# Fitting an antibody to ribonuclease Sa

How does an antibody grip a surface that mixes flexible, positively charged arginines with rigid proline rings and bare glycine backbone? Charges call for counter-charges, rings for nonpolar cover, and backbone for well-aimed hydrogen bonds. This site on the bacterial guanyl-specific ribonuclease Sa, made mostly of a helix and loops, poses all these problems together.

The target sequence is MLAAGALAVTPGWARGPAIQDVGSVALAELPSEAQTTDRLIRAGGPFPYPKDGTVFGNRERLLPIKPRGHYREYTVKTPGARDRGARRIVCGGRPPTRPETCFYTGDHYASFRRIVY

The binder, an antibody Fv, starts as VH: EVTLKESGPALVKPTQTLTLTCTFSGFSLGADGKGVGWIRQPPGKALEWLANISGDDIKLYNPSLKNRLTISKDTSKNQVVLTMTNMDPVDTATYYCARGLTIEGSVWGQGTMVTVSS VL: DIQMTQSPSSLSASVGDRVTITCLASEDIYYNLAWYQQKPGKAPKLLIYAADFLQSGVPSRFSGSGSGTDYTLTISSLQPEDFATYYCQQSFGQSVTFGGGTKVEIK

Computed backbone of the complex, before any changes:
Amino acid sequence: MLAAGALAVTPGWARGPAIQDVGSVALAELPSEAQTTDRLIRAGGPFPYPKDGTVFGNRERLLPIKPRGHYREYTVKTPGARDRGARRIVCGGRPPTRPETCFYTGDHYASFRRIVY
Amino acid sequence: EVTLKESGPALVKPTQTLTLTCTFSGFSLGADGKGVGWIRQPPGKALEWLANISGDDIKLYNPSLKNRLTISKDTSKNQVVLTMTNMDPVDTATYYCARGLTIEGSVWGQGTMVTVSS
Amino acid sequence: DIQMTQSPSSLSASVGDRVTITCLASEDIYYNLAWYQQKPGKAPKLLIYAADFLQSGVPSRFSGSGSGTDYTLTISSLQPEDFATYYCQQSFGQSVTFGGGTKVEIK
Repeated sequence: MLAAGALAVTPGWARGPAIQDVGSVALAELPSEAQTTDRLIRAGGPFPYPKDGTVFGNRERLLPIKPRGHYREYTVKTPGARDRGARRIVCGGRPPTRPETCFYTGDHYASFRRIVY
Repeated sequence: EVTLKESGPALVKPTQTLTLTCTFSGFSLGADGKGVGWIRQPPGKALEWLANISGDDIKLYNPSLKNRLTISKDTSKNQVVLTMTNMDPVDTATYYCARGLTIEGSVWGQGTMVTVSS
Repeated sequence: DIQMTQSPSSLSASVGDRVTITCLASEDIYYNLAWYQQKPGKAPKLLIYAADFLQSGVPSRFSGSGSGTDYTLTISSLQPEDFATYYCQQSFGQSVTFGGGTKVEIK
């Protein structure tokens, strides 16, 4: 895992990381709430949080670089939390119910792992 | 093939509670995650969404009607039930159930006409 | 909640005409837009989902386009069976809202 500062100033990544350079995690190894969110994404909703399905900008270039609108973010419920918490799934590709790839973050977009199905 | 069929009373008196059942086949709420919703259409008027329920039991209601609506499911019977309290003649409409009502749109039942009058 | 303004409310057209129907959402709906065709006495039939994907079995003369708040249904060459009422439907966030409908009539 790279330090956050080192990733932010890596000038050789004009295109962002290749997908295989993003770590990975099996869907079954993620919290059950992430598995629920994955089902909702593939079903197209309805989603429990107002911001679910909005565009994710990938401003920190932690995911492969894609045209604006390629990535959408979805909340993964944190048990006991009164707000959205820090857990998200970010998926890219169209239609949104059959995304090309999905990534999990447990730290509010500070790091991602590609979800393997 | 996905099919949905609405059932319930054709006539309801004002103040009574309407209970509608959607019986479906070709999918399961527990198996593929897709939800079922309810929509109504007063004669000659536009479509109005009422409520949705997902396979993961996430429920959404039309905010203007949420105090009067309850949606539930019985996965063993492939059924979704809508209850609407305090019926009024303005609630006279054709009531539809539909699979989805999501970004992938929906497949609709044939509808059932409910008349509210004395 | 998200309002859908559909226009026009009605139009008259001839067989072979190109017809356009628009829906304007009160906020970005991120392609969560479907188009339906409804004939009298029948349930709505899905034509287009996710703004621009054609439903299986629907003729290719139907197409959808748009993004953000502005979405359009186009019928490239109107056929006799296309005279119907058309509805848009948004499903973004925590609500579902239909447009007011567009009745397409024979000129």

HC and LC mark the binder's heavy and light chains, numbered sequentially along each, and CDRs are their binding loops. The structures are computed, not measured, as is every verdict on whether binding rises, falls or holds. Each step alters the parent, meaning the best design so far, and is compared with it.

## Glycine in place of HC Asn52

What should we expect from glycine in place of HC Asn52, in CDR-H2? Probably much weaker binding, so the starting design remains the parent.

The asparagine rests against the ring of target Pro46. With glycine, the antibody cannot be placed reliably on the target. We may infer that removing the side chain uncovers the proline or loosens the loop.

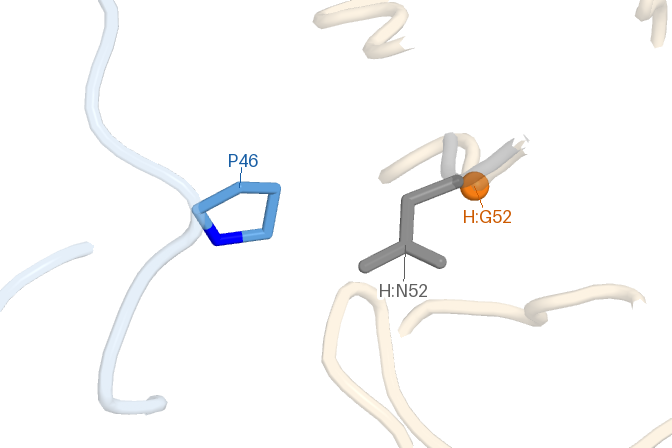
Glycine (orange) in place of HC Asn52 (gray) beside target Pro46 (blue), with the variant laid onto the parent's pose. Throughout, dashed lines are the polar contacts of just the one model drawn; the discussion ignores those that don't recur across predictions.

## Threonine in place of LC Phe53

Would you call threonine in place of LC Phe53, in CDR-L2, beneficial, detrimental or neutral? Strongly detrimental, by prediction, and the phenylalanine stays.

Its ring lies against target Pro95, a pairing that proteins often use. The variant yields no trustworthy complex, but a small, polar threonine plausibly cannot offer proline the same broad face.

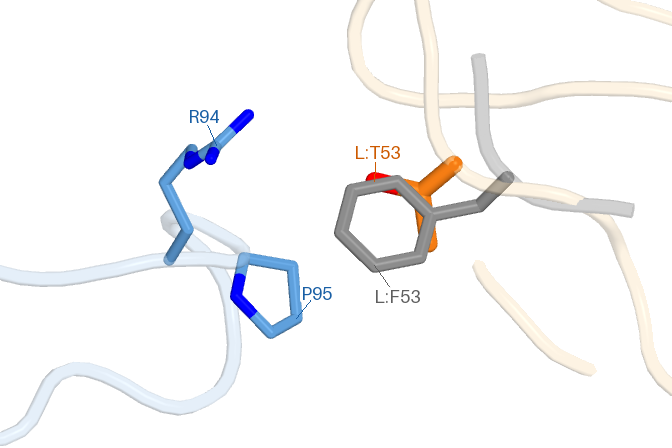
Threonine in place of LC Phe53, with target Arg94 and Pro95.

## Histidine in place of LC Phe92

Does histidine in place of LC Phe92, in CDR-L3, cost affinity? No, predicted affinity rises, and this variant becomes the parent.

Both rings sit against target Gly53 and Thr54, while elsewhere HC Ile58 loses its contact with target Pro48. These contacts do not explain the gain. Perhaps a more polar ring better suits a patch of backbone and hydroxyl.

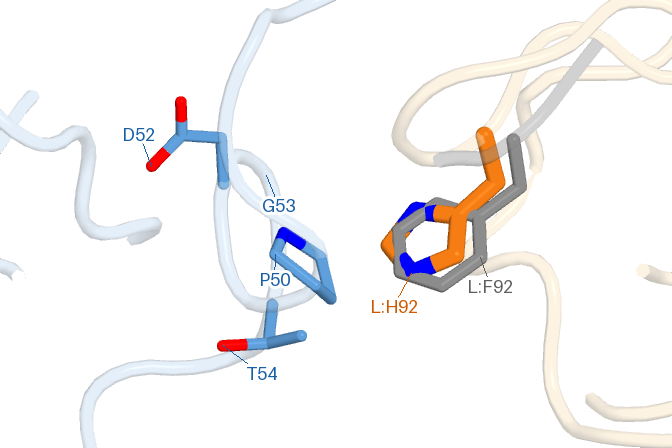
Histidine in place of LC Phe92, with target Pro50, Asp52, Gly53 and Thr54.

## Threonine in place of HC Gly35

Should a design with threonine in place of HC Gly35, in CDR-H1, bind worse than the parent? No, it is expected to bind about as well, and the parent is kept.

The glycine has no lasting contact with the target, and threonine only grazes target Ala43 and Gly45. There seems to be room for a small side chain, with little reward in this setting.

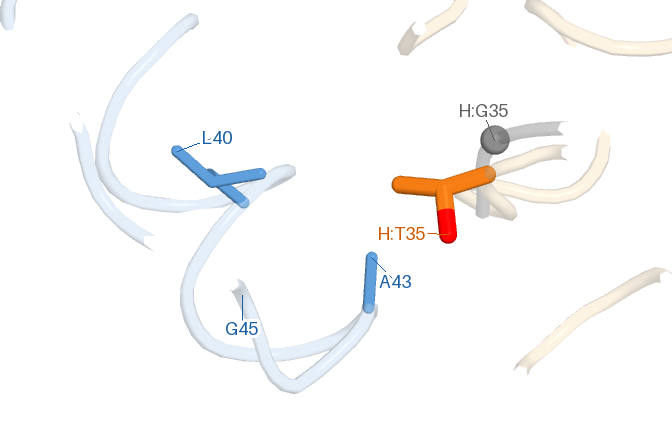
Threonine in place of HC Gly35, with target Leu40, Ala43 and Gly45.

## Glutamate in place of HC Gly33

What is the expected outcome of glutamate in place of HC Gly33, also in CDR-H1? Probably a large loss of binding, so it is dropped.

The glycine lightly brushes target Arg39 and Ala43. You might picture glutamate pairing with that arginine, yet no dependable arrangement emerges, and the cause stays unclear. A nearby opposite charge does not guarantee a salt bridge.

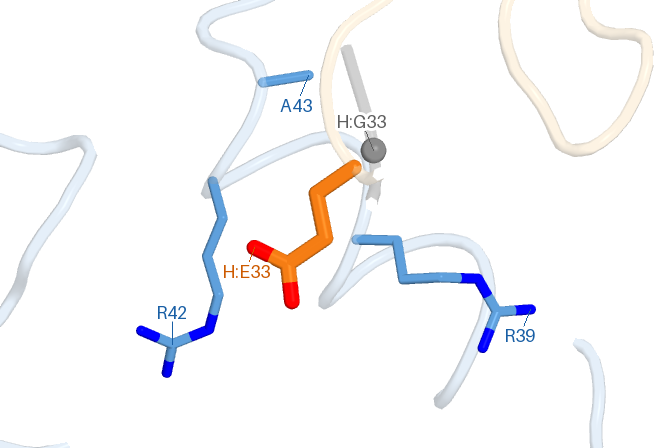
Glutamate in place of HC Gly33, with target Arg39, Arg42 and Ala43.

## Methionine in place of HC Ile58

Is methionine in place of HC Ile58, in CDR-H2, helpful, harmful or neutral? Very harmful to predicted binding, and the parent stands.

The isoleucine now only skims target Thr36 and Leu40, and the variant's placement is uncertain, so contacts hardly account for such a loss. Possibly the branched side chain braces the loop in a way that flexible methionine cannot.

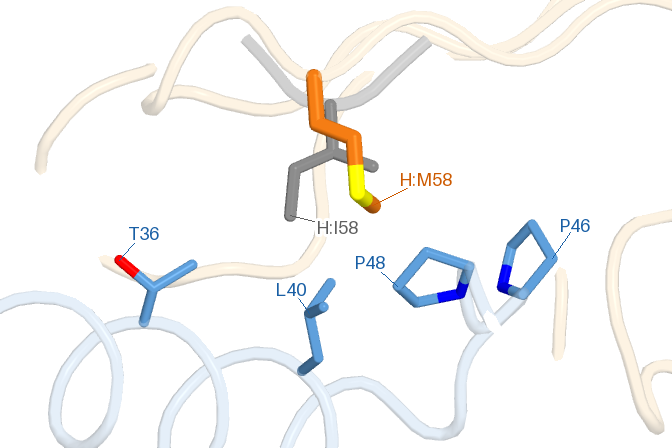
Methionine in place of HC Ile58, with target Thr36, Leu40, Pro46 and Pro48.

## Threonine in place of HC Gly35, glycine in place of HC Asp56

Is affinity lost with threonine in place of HC Gly35 and glycine in place of HC Asp56? Yes, computed affinity falls sharply, and the pair is discarded.

In the parent, HC Gly35 makes no steady contact, while HC Asp56, in CDR-H2, leans on target Thr36 and forms a salt bridge with target Arg39. The variant has no convincing bound structure. Since the threonine alone is neutral on this parent, suspicion falls on removing the aspartate.

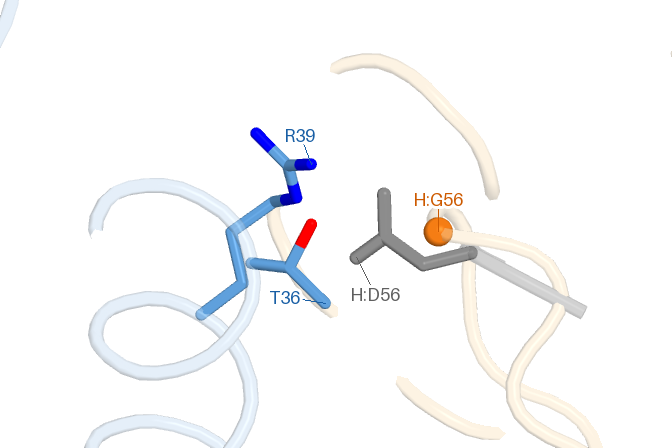
Glycine in place of HC Asp56, with target Thr36 and Arg39.

## Arginine in place of LC Ser91

Should arginine in place of LC Ser91, in CDR-L3, make a weaker binder? Yes, far weaker in the prediction, so serine remains.

The serine just reaches target Gly44, and with arginine the complex cannot be modelled with confidence. A long, positive side chain may be hard to house against the backbone of an already arginine-rich site.

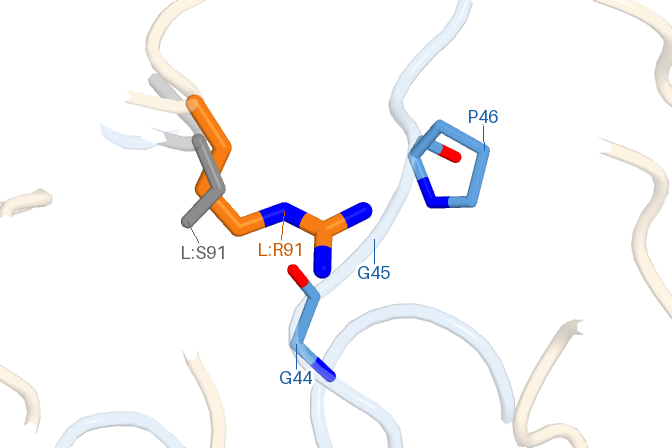
Arginine in place of LC Ser91, with target Gly44, Gly45 and Pro46.

## Valine in place of HC Gly33

What do you expect of valine in place of HC Gly33? Predicted binding is greatly diminished, and the parent is unchanged.

Glycine's faint contacts with target Arg39 and Ala43 give way to a complex too uncertain to read. Valine may shift CDR-H1 in a way this particular parent cannot accommodate, but the contacts do not tell us.

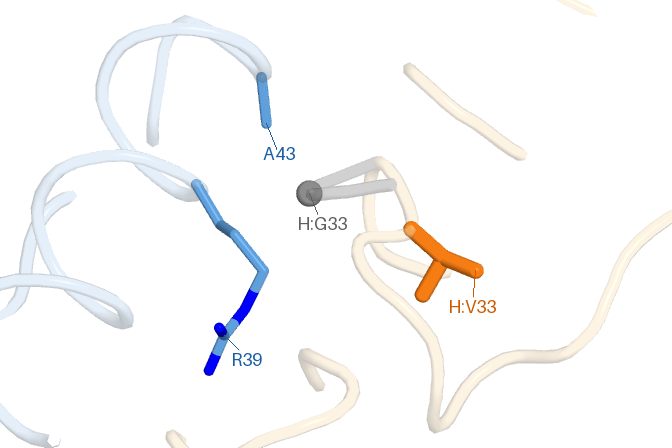
Valine in place of HC Gly33, with target Arg39 and Ala43.

## Glutamate in place of HC Asp56, serine in place of LC Gly93

Is glutamate in place of HC Asp56, together with serine in place of LC Gly93, beneficial, detrimental or neutral? Detrimental, as computed, and neither is kept.

Glutamate preserves the contact with target Thr36 and the salt bridge to target Arg39. In CDR-L3, the glycine's backbone hydrogen bond to the backbone of target Phe47 disappears, leaving serine in glancing contact with target Phe47, Tyr49 and Pro50. That lost bond is a plausible cause, though neither replacement is tested alone.

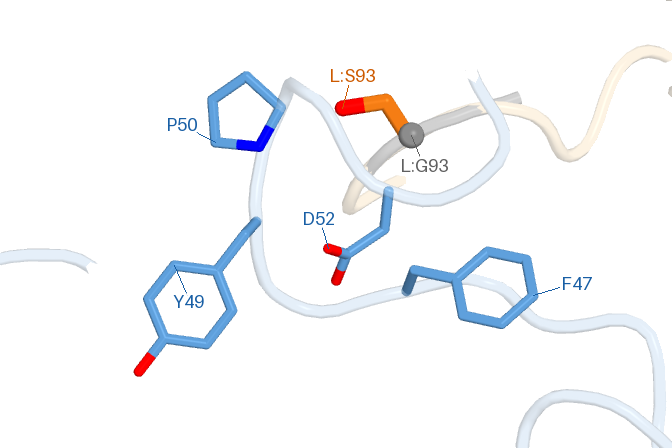
Serine in place of LC Gly93, with target Phe47, Tyr49, Pro50 and Asp52.

## Valine in place of HC Gly33, glutamate in place of LC Tyr31

Does the binder lose affinity with valine in place of HC Gly33 and glutamate in place of LC Tyr31? No, it gains predicted affinity, and both replacements enter the parent.

Valine settles against target Arg39, which glycine only brushes. In CDR-L1, tyrosine's contact with target Arg94 is exchanged for a salt bridge from glutamate to target Arg72. Meanwhile LC Tyr49 picks up target Pro95, and LC His92 eases away from target Thr54.

Recall that valine alone fares badly on the same parent. Perhaps the new bridge steadies an arrangement in which valine fits. Without a variant carrying only the glutamate, we cannot say whether valine itself helps.

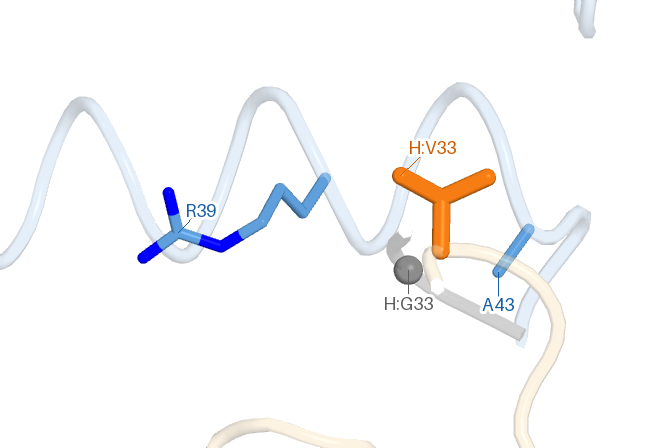
Valine in place of HC Gly33 in the paired variant, with target Arg39 and Ala43.

## Tyrosine in place of LC Gln94

Would tyrosine in place of LC Gln94, in CDR-L3, bind worse than the parent? Yes, it is predicted to, so glutamine stays.

Glutamine hydrogen bonds to the backbone of target Pro48 and lies along target Pro48, Tyr49 and Pro50. Tyrosine keeps the proline contacts and makes a backbone-to-backbone bond with target Phe47, but gives up the original hydrogen bond and the contact with target Tyr49. The slender amide apparently suits this loop better.

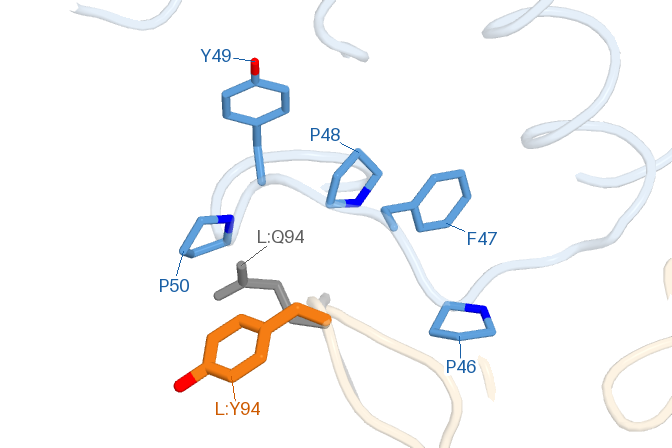
Tyrosine in place of LC Gln94, with the target loop from Pro46 to Pro50.

## Threonine in place of HC Gly35

What outcome should we expect from threonine in place of HC Gly35 on the present parent? Probably improved binding, and the replacement is carried forward.

Where glycine has no stable contact, threonine lightly meets target Leu40, Ala43 and Gly45. Such faint contacts are a thin explanation. Because this replacement is neutral on the earlier parent, we may infer that HC Val33, LC Glu31 or both change what a small side chain can contribute here.

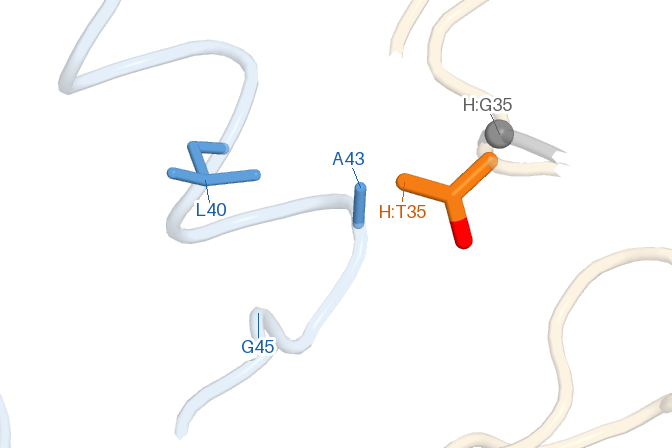
Threonine in place of HC Gly35, near target Leu40, Ala43 and Gly45.

## Phenylalanine in place of LC His92

Is phenylalanine in place of LC His92 a benefit, a detriment or neither? A predicted detriment, so histidine is retained.

Histidine by now only skirts target Pro50, Asp52, Gly53 and Thr54, whereas phenylalanine presses on target Gly53 and Thr54. Closer contact is not always better. Histidine wins in both backgrounds, which supports the idea that this patch prefers a polar ring.

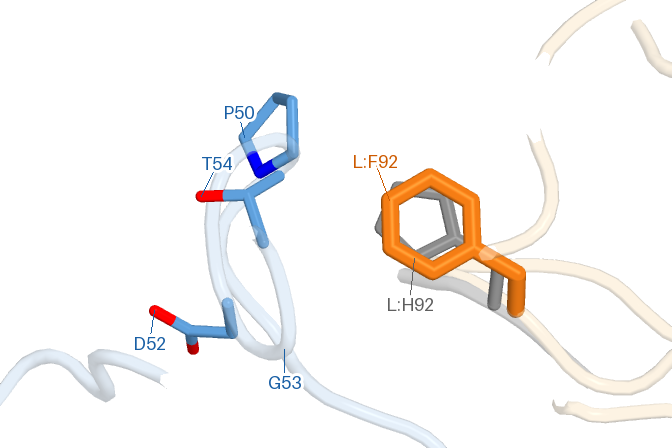
Phenylalanine in place of LC His92, with target Pro50, Asp52, Gly53 and Thr54.

## What does this target want?

The best design carries HC Val33, HC Thr35, LC Glu31 and LC His92, and is predicted to bind far better than the start, through a confidently modelled interface.

Its sequence is VH: EVTLKESGPALVKPTQTLTLTCTFSGFSLGADVKTVGWIRQPPGKALEWLANISGDDIKLYNPSLKNRLTISKDTSKNQVVLTMTNMDPVDTATYYCARGLTIEGSVWGQGTMVTVSS VL: DIQMTQSPSSLSASVGDRVTITCLASEDIYENLAWYQQKPGKAPKLLIYAADFLQSGVPSRFSGSGSGTDYTLTISSLQPEDFATYYCQQSHGQSVTFGGGTKVEIK

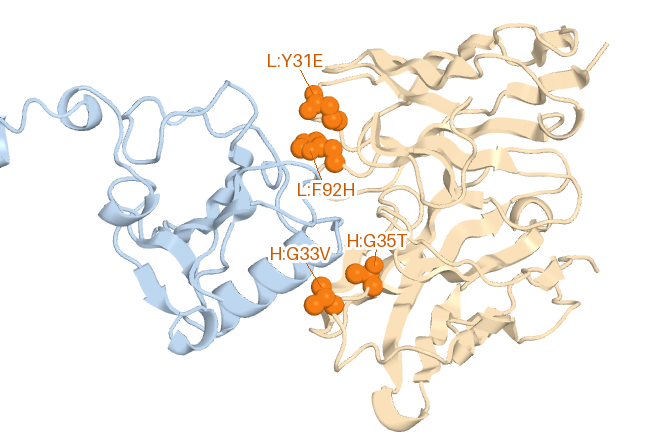
The final complex, with the target pale blue, the binder pale orange and the side chains that differ from the start as orange spheres.

The predictions favor well-placed acids facing the arginines: HC Asp56 with target Arg39, HC Glu104 with target Arg98, LC Glu31 with target Arg72, and LC Asp52 with target Arg94. They also favor covered prolines, with HC Asn52 against target Pro46 and aromatic LC Phe53 against target Pro95. The roles of HC Glu104 and LC Asp52 rest on modelled contacts alone.

In CDR-L3, they favor a small residue at LC 91, a polar ring at LC 92, and probably glycine at LC 93, which joins LC Gln94 in hydrogen bonding to the target's backbone. In the heavy chain they favor branched Ile58, while Val33 and Thr35 appear in improved designs only alongside LC Glu31.

They argue against stripping CDR-H2 side chains down to glycine, shrinking LC Phe53, or introducing glutamate at HC 33, methionine at HC 58, arginine at LC 91 or tyrosine at LC 94.